# Designing a minibinder against a STAS/SEC14 domain protein

This site on a STAS/SEC14 domain-containing protein from Alphaproteobacteria poses a mixed chemical problem. Its largely helical surface sets aromatic rings among hydroxyl groups and acidic side chains, so a partner must cover nonpolar surface while compensating polar groups for the water they lose.

Target sequence: MVAKVKFDPSMGAVVTCSELAVTRDSMRETIRLITSELAANDCRRLFVDMSSAQIQVSTHEMTFVLDQLLNATHGDLRLALVINAAGKPQGEYASDYLSAEAVEVEIFTCPDQARLWIVAA

Starting minibinder, 85 residues: MTVEELLAQVGLSERIKREILEAWRYAEKMTGSKDPAIRRHVAKRFRFTMDFLIRQGKEELGEEGEEFAEKLKELVDELEAKLRQ

Co-folded model of the target and the binder:
Amino acid sequence: MVAKVKFDPSMGAVVTCSELAVTRDSMRETIRLITSELAANDCRRLFVDMSSAQIQVSTHEMTFVLDQLLNATHGDLRLALVINAAGKPQGEYASDYLSAEAVEVEIFTCPDQARLWIVAA
Amino acid sequence: MTVEELLAQVGLSERIKREILEAWRYAEKMTGSKDPAIRRHVAKRFRFTMDFLIRQGKEELGEEGEEFAEKLKELVDELEAKLRQ
């Protein structure tokens, strides 16, 4: 249940899409794959599409996973996060947490707007 | 007043109550850590998690939300201070 992670040269970004239940273990593995792909491509842009995901990670557990992402990227990250209505509280939490660590992060419900935003800088 | 007693007095969803208790109990356990750097990190994370959950609970409760938020914030302040000792 690990999200697919790849570098998309047209966006200059690592792209991931999660269509399954998101658990603590799957999220940790996805973050590991993301950070590996960012490093391999010398990339700071990350596009995460969770619009079809069911987040089964508590807020407490999510904080550990976000710390993993922050530690691996040293906060040098531009993140576009695409969510659905059910995931809005969790997406807002992640955005607030990462923004407090100086990450450039924005939440979207429209993937096209997220793509425009991620490439604009 | 304990966090359990406060949660028993309000009509929050079981999901939010469970999340508050999970974060609280982990932070409470970590007051026993002998490593001050670990306790400070836990305190920072605890504050952030609980500020978010307080906001969620306040929205859910409507009129009662302000009093709930004030009471829970006071409990959070006390535990955070203990962690940072």

All structures and changes in binding described here are computed predictions, not measurements. Each mutant is made from the template, meaning the best design so far. Target residues are always labelled as such; all others belong to the binder.

1. Problem. A23, in helix 2, only grazes target H60. Does A to T at position 23 give the target a stronger predicted partner than the template?

Solution. No, a weaker one is predicted, and the template stays. T23 still only grazes the histidine, while E19 loses its hydrogen bond to the backbone of target T59. The branched threonine may shift the helix unfavorably.

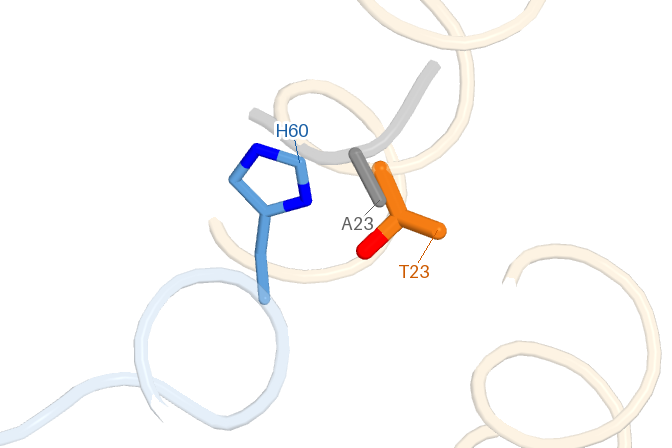
A to T at position 23 beside target H60, with the old side chain gray, the new one orange and target residues blue. Each close-up shows one of several predicted models, with close polar atoms joined by dashes; the description keeps to bonds found in a majority of the models.

2. Problem. E19 in helix 2 hydrogen-bonds to target T59. In helix 3, H41 hydrogen-bonds to target D67, while R45 forms a salt bridge with it and lies against target T63 and F64. With E to V at position 19, H to Y at 41 and R to L at 45, does predicted binding remain the same?

Solution. No, it is predicted to fall sharply, and no reliable binding arrangement emerges. Losing polar partners for both target T59 and D67 is a plausible cause.

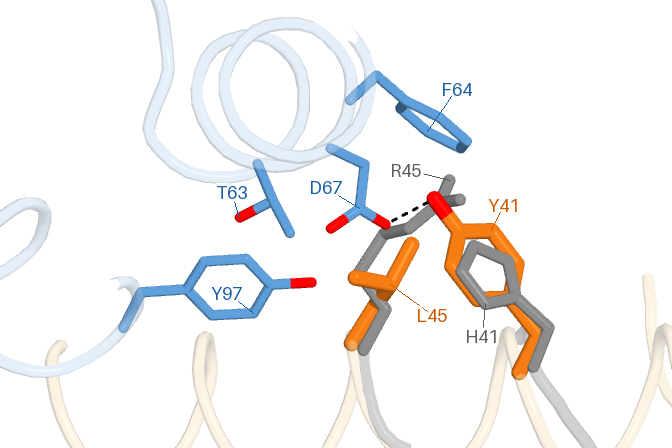
R to L at position 45 and H to Y at 41, with target T63, F64, D67 and Y97.

3. Problem. E22 in helix 2 hydrogen-bonds to target S58 and rests on target H60, H41 bonds to target D67, and L53 in helix 3 brushes target T59. Does modelled binding get worse or better with E to N at position 22, H to R at 41 and L to V at 53?

Solution. Worse, by prediction. N22 scarcely reaches target S58, and R41 and V53 make no lasting contact. These losses may outweigh any relief from removing a negative charge near target E61.

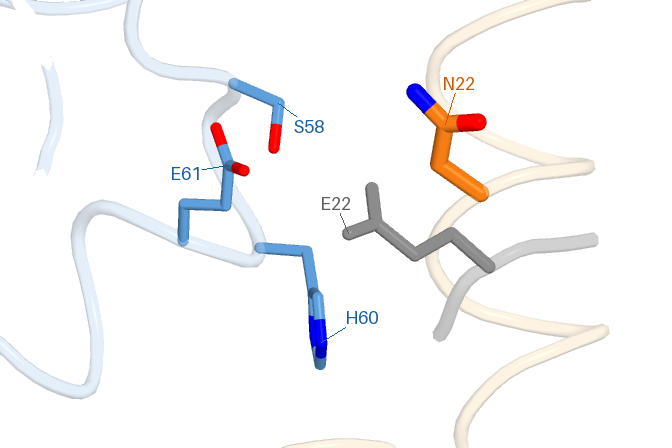
E to N at position 22, with target S58, H60 and E61.

4. Problem. E19 hydrogen-bonds to the backbone and side chain of target T59, and E22 to target S58. With E to R at position 19 and E to N at 22, how does predicted affinity compare with the template's?

Solution. It falls far short in the prediction, which cannot place the binder reliably. Arginine donates hydrogen bonds where glutamate accepts them, a likely mismatch, though its effect is not isolated.

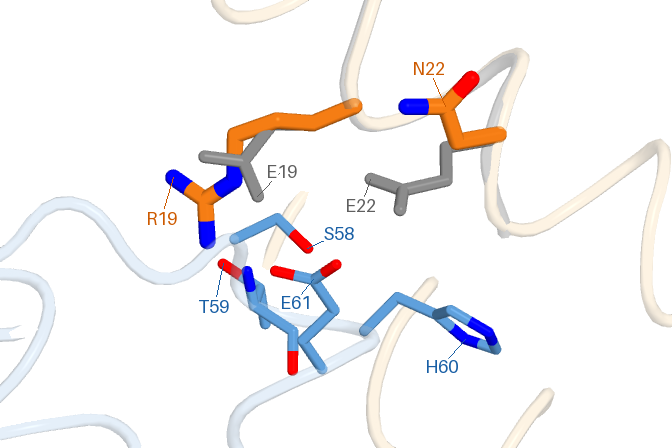
E to R at position 19 and E to N at 22, overlaid on the template's pose, with target S58, T59, H60 and E61.

5. Problem. F52, in helix 3, nestles against target T59, P89 and Y93. Should F to M at position 52 be considered a downgrade?

Solution. Yes, a large predicted downgrade, leaving the complex uncertain. Methionine is also hydrophobic, so this lone substitution suggests that the ring's flat, rigid shape matters.

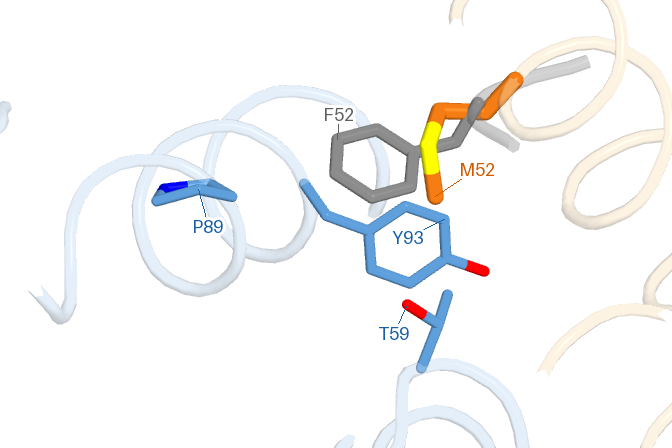
F to M at position 52, with target T59, P89 and Y93.

6. Problem. E22 meets target S58 and H60, while K44 and R45 in helix 3 form salt bridges with target E101 and D67, respectively. Do E to Y at position 22, K to N at 44 and R to W at 45 make a stronger predicted partner?

Solution. No, a much weaker one is expected, with no dependable pose. Neutral replacements cannot keep the salt bridges, and the bulky rings may crowd the interface.

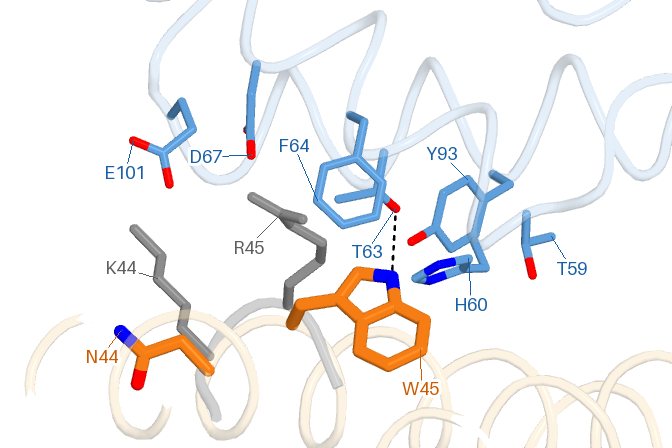
R to W at position 45 and K to N at 44, with target residues including T63, F64, D67 and E101.

7. Problem. E19 touches target S58 and bonds to target T59; R45 spans target T63, F64 and D67. If E to D at position 19 and R to Q at 45 are the only differences, does predicted binding remain the same?

Solution. No, it is predicted to increase, and this mutant becomes the template. D19 keeps the hydrogen bonds and, like L53, now packs against target T59. Q45 rests on target T63 and hydrogen-bonds to target D67. Shorter side chains may let the helices settle closer, though neither substitution can be credited alone.

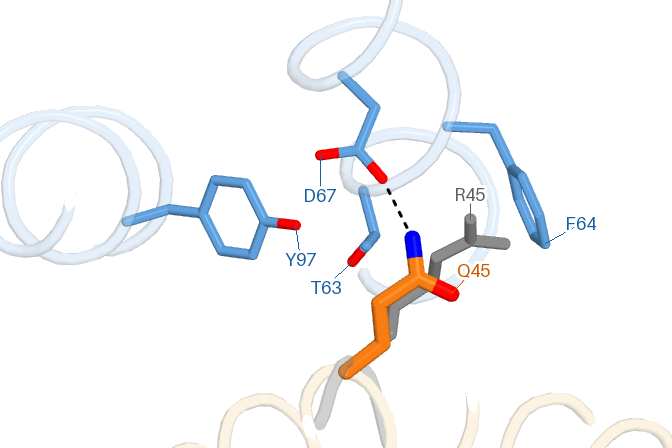
R to Q at position 45, with target T63, F64, D67 and Y97.

8. Problem. Along helix 3, Q45 meets target T63 and D67, F48 covers target Y93, D96, Y97 and A100, and L53 touches target T59. Does modelled binding get worse or better with Q to M at position 45, F to L at 48 and L to F at 53?

Solution. Much worse, the prediction indicates, and the binder's placement becomes unreliable. Methionine cannot replace glutamine's hydrogen bond, leucine covers less than a ring, and F53 may be too bulky; any could contribute.

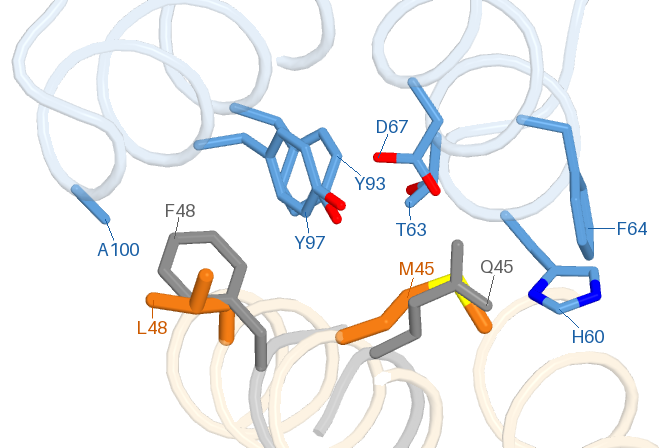
Q to M at position 45 and F to L at 48, with target residues including T63, D67, Y93, Y97 and A100.

9. Problem. K44 and R55, both in helix 3, form salt bridges with target E101 and D96, respectively. How does a mutant with K to L at position 44 and R to P at 55 compare with the template?

Solution. Its computed affinity falls far short, and no convincing complex forms. Both charges are removed, and proline probably distorts the helix as well.

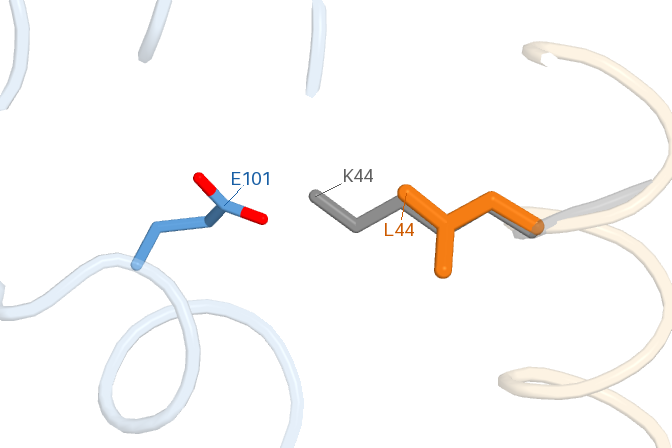
K to L at position 44, overlaid on the template's pose, with target E101.

10. Problem. E22 meets target S58 and H60, Q45 meets target T63 and D67, and Q56 in helix 3 skims target P89. Are E to D at position 22, Q to H at 45 and Q to V at 56 together a downgrade?

Solution. Yes, a predicted downgrade. H45 adds contacts with target F64 and Y97, but D22 loses the hydrogen bond to target S58, and L53 and V56 do not pack against the target. Position 22 may need glutamate's reach.

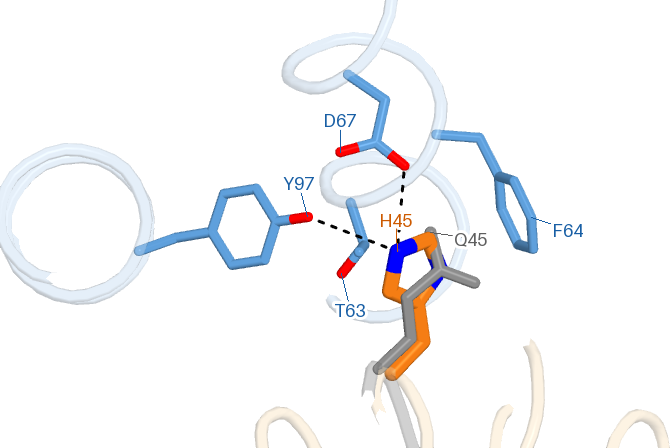
Q to H at position 45, with target T63, F64, D67 and Y97.

11. Problem. T49, in helix 3, hydrogen-bonds to target T63 and Y93. Does T to Q at position 49 give the target a stronger predicted partner?

Solution. Yes, a stronger one is predicted, and it becomes the template. Q49 trades those bonds for packing against target T59, H60 and T63, while F52 settles onto target T59 and P89. Glutamine probably fills the space better, and it suits a helix more than threonine does.

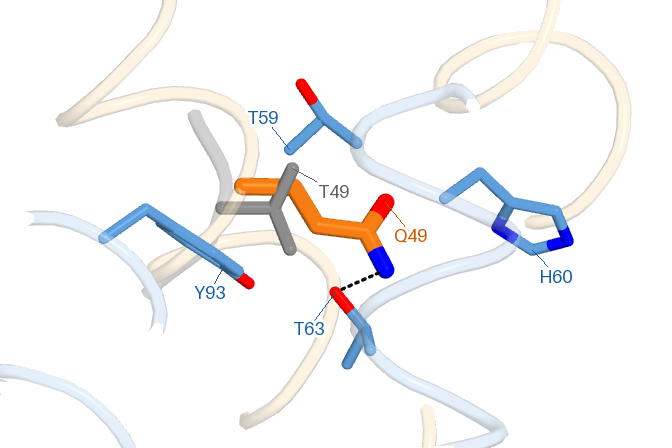
T to Q at position 49, with target T59, H60, T63 and Y93.

12. Problem. Q45 meets target T63 and D67, whereas I38 in helix 3 and L72 in helix 4 have no stable target contact. With I to K at position 38, Q to R at 45 and L to M at 72, does predicted binding remain the same?

Solution. No, it is expected to decrease. R45 restores the salt bridge with target D67, but Q49 loses packing against target T63, and F52 against target T59 and P89. The long arginine may unseat its neighbors, although the other substitutions could matter too.

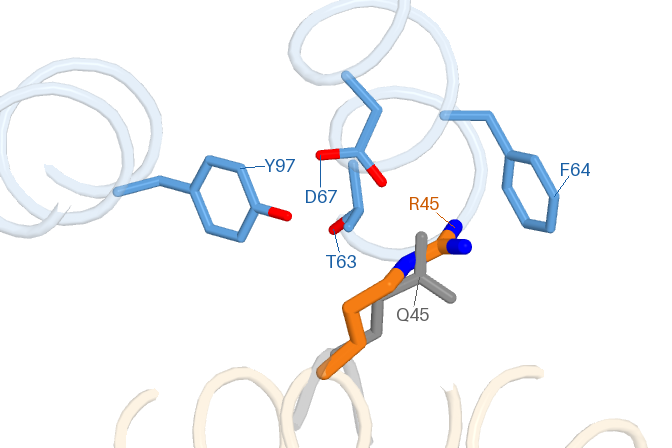
Q to R at position 45, with target T63, F64, D67 and Y97.

13. Problem. Q45 hydrogen-bonds to target D67, while K34 in a loop and K73 in helix 4 lack steady target partners. Does modelled binding get worse or better with K to E at position 34, Q to R at 45 and K to R at 73?

Solution. Worse, by prediction. R45 bridges to target D67 and E101 and bonds to target Y97, yet H41 loses its bond to target D67, and Q49 its packing against target H60 and T63. Arginine's gains seem to come at its neighbors' expense.

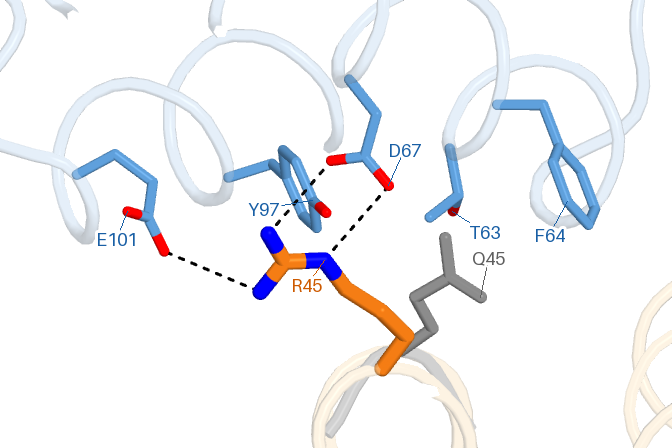
Q to R at position 45, with target T63, F64, D67, Y97 and E101.

14. Problem. Q49, F52 and L53 surround target T59, with Q49 also reaching target H60 and T63, and F52 target P89 and Y93. How does a mutant with Q to R at position 49, F to V at 52 and L to Q at 53 compare with the template?

Solution. Its predicted affinity falls far short, without a trustworthy pose. Mutant 5 suggests that losing the ring at position 52 could be enough to explain this.

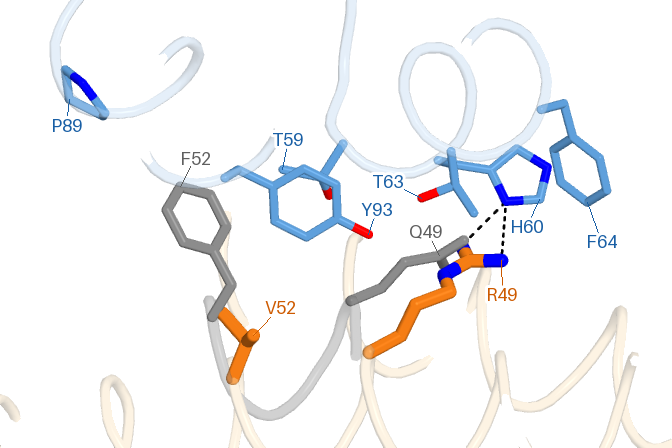
Q to R at position 49 and F to V at 52, with target residues including T59, H60, T63, P89 and Y93.

15. Problem. Y26 in helix 2 lies against target H60 and F64, Q45 meets target T63 and D67, and L53 touches target T59. Should Y to I at position 26, Q to R at 45 and L to A at 53 count as a downgrade?

Solution. Yes, predicted binding weakens. I26 misses target F64, A53 leaves the interface, and R45 pairs with target D67 as H41 lets go of it. The smaller residues probably cover too little surface, and arginine may share the blame.

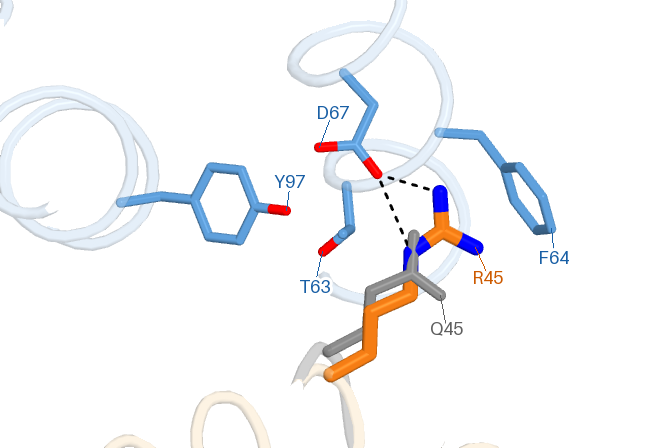
Q to R at position 45, with target T63, F64, D67 and Y97.

16. Problem. H41 hydrogen-bonds to target D67, while M50 in helix 3 and L72 make no lasting target contact. Do H to L at position 41, M to Q at 50 and L to M at 72 make a stronger predicted partner?

Solution. Yes, a stronger one is predicted, and all three enter the template. None of the new residues steadily touches the target. Elsewhere, R15, D19 and F48 gain packing against target P89, T59 and Y93, respectively, while Q49 and F52 lose some. The contacts do not clearly explain the gain.

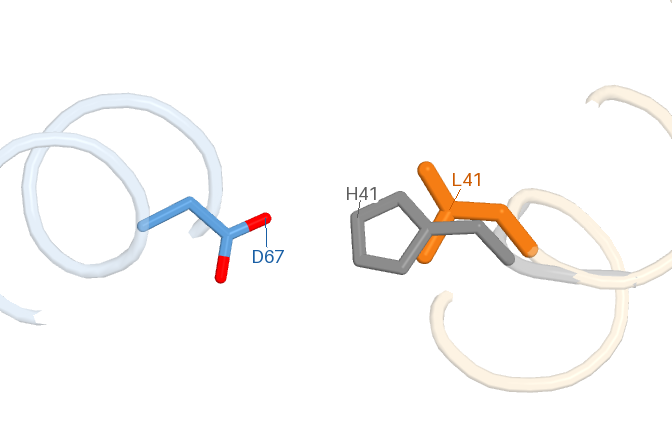
H to L at position 41, with target D67.

17. Problem. D19 packs against target S58 and T59 and hydrogen-bonds to the latter; Q56 skims target P89. With D to E at position 19 and Q to Y at 56, does predicted binding remain the same?

Solution. No, it is predicted to decrease, although Y56 rests on target P89 and bonds to target E92. E19 keeps the hydrogen bonds, but neither it nor L53 packs against target T59. This mirrors mutant 7, suggesting that the shorter acid fits better.

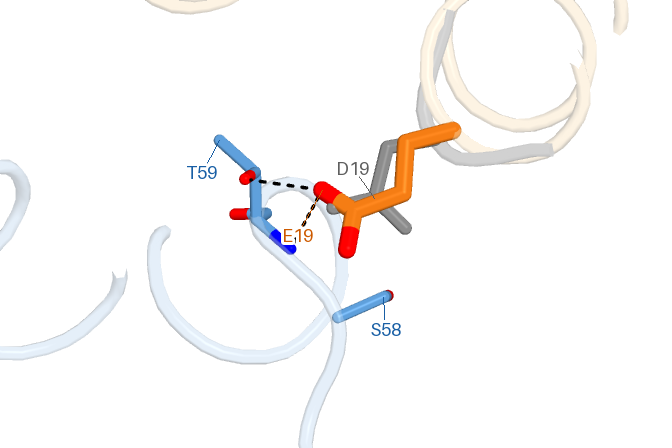
D to E at position 19, with target S58 and T59.

18. Problem. Y26 covers target H60 and F64, and L53 rests on target T59. Does modelled binding get worse or better with Y to R at position 26 and L to E at 53?

Solution. Far worse, according to a prediction that yields no reliable complex. Both substitutions put charges where uncharged side chains pack, and burying them is probably costly.

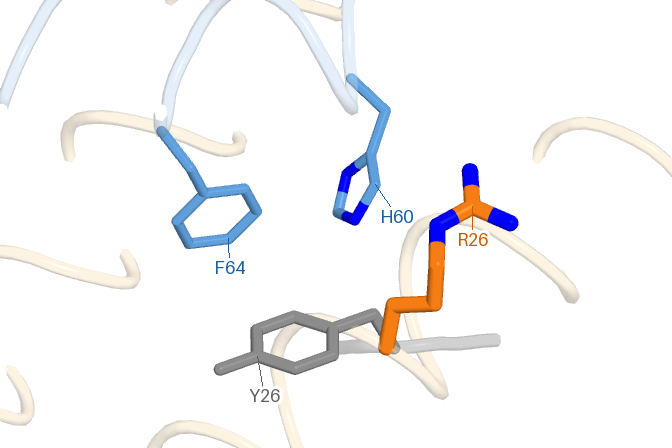
Y to R at position 26, with target H60 and F64.

19. Problem. D19 and L53 both pack against target T59, and D19 also hydrogen-bonds to it. How does a mutant with D to S at position 19 and L to H at 53 compare with the template?

Solution. Its predicted affinity falls far short. S19 hardly reaches target T59, and Q49 stops packing there. New hydrogen bonds from H53 to target T59 and from Q49 to target H60 apparently cannot replace the aspartate's hold and the leucine's packing.

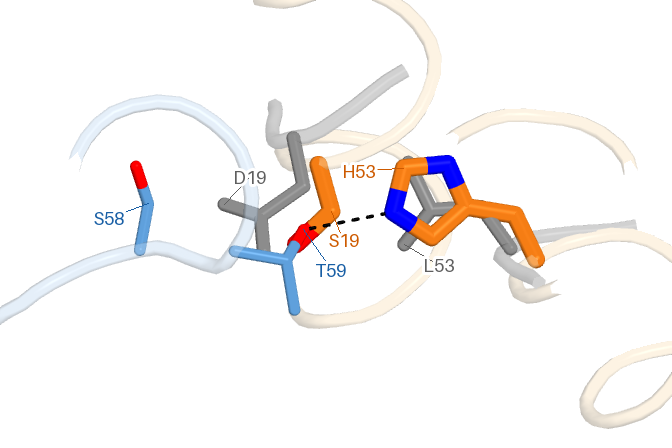
D to S at position 19 and L to H at 53, with target S58 and T59.

The best design is mutant 16, predicted to bind far better than the start. It carries E to D at position 19, H to L at 41, R to Q at 45, T to Q at 49, M to Q at 50 and L to M at 72.

Final sequence: MTVEELLAQVGLSERIKRDILEAWRYAEKMTGSKDPAIRRLVAKQFRFQQDFLIRQGKEELGEEGEEFAEKMKELVDELEAKLRQ

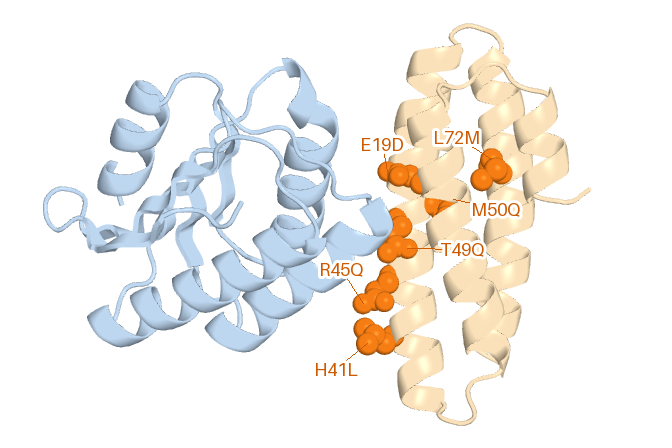
The final complex, with the target pale blue, the binder pale orange and side chains that differ from the start as orange spheres.

The predictions favor a binder that closes around target T59, with a short acid at position 19, glutamine at 49 and leucine at 53. They also favor rings on the target's aromatic surface: Y26 against target H60 and F64, F48 against target Y93 and Y97, and F52 against target Y93. Around these, E22 reaches target S58, neutral Q45 hydrogen-bonds to target D67, and K44 and R55 pair with target E101 and D96. Among these preferences, only those at 49 and 52 rest on single substitutions; the rest are inferred from combinations.

The predictions disfavor replacing those rings, removing the acid at 19, shortening 22, placing threonine at 23, or giving up the charges at 44 and 55, where proline also risks the helix. Every mutant that restores arginine at 45 fares worse despite its salt bridge, suggesting that close fit there matters more than opposite charge.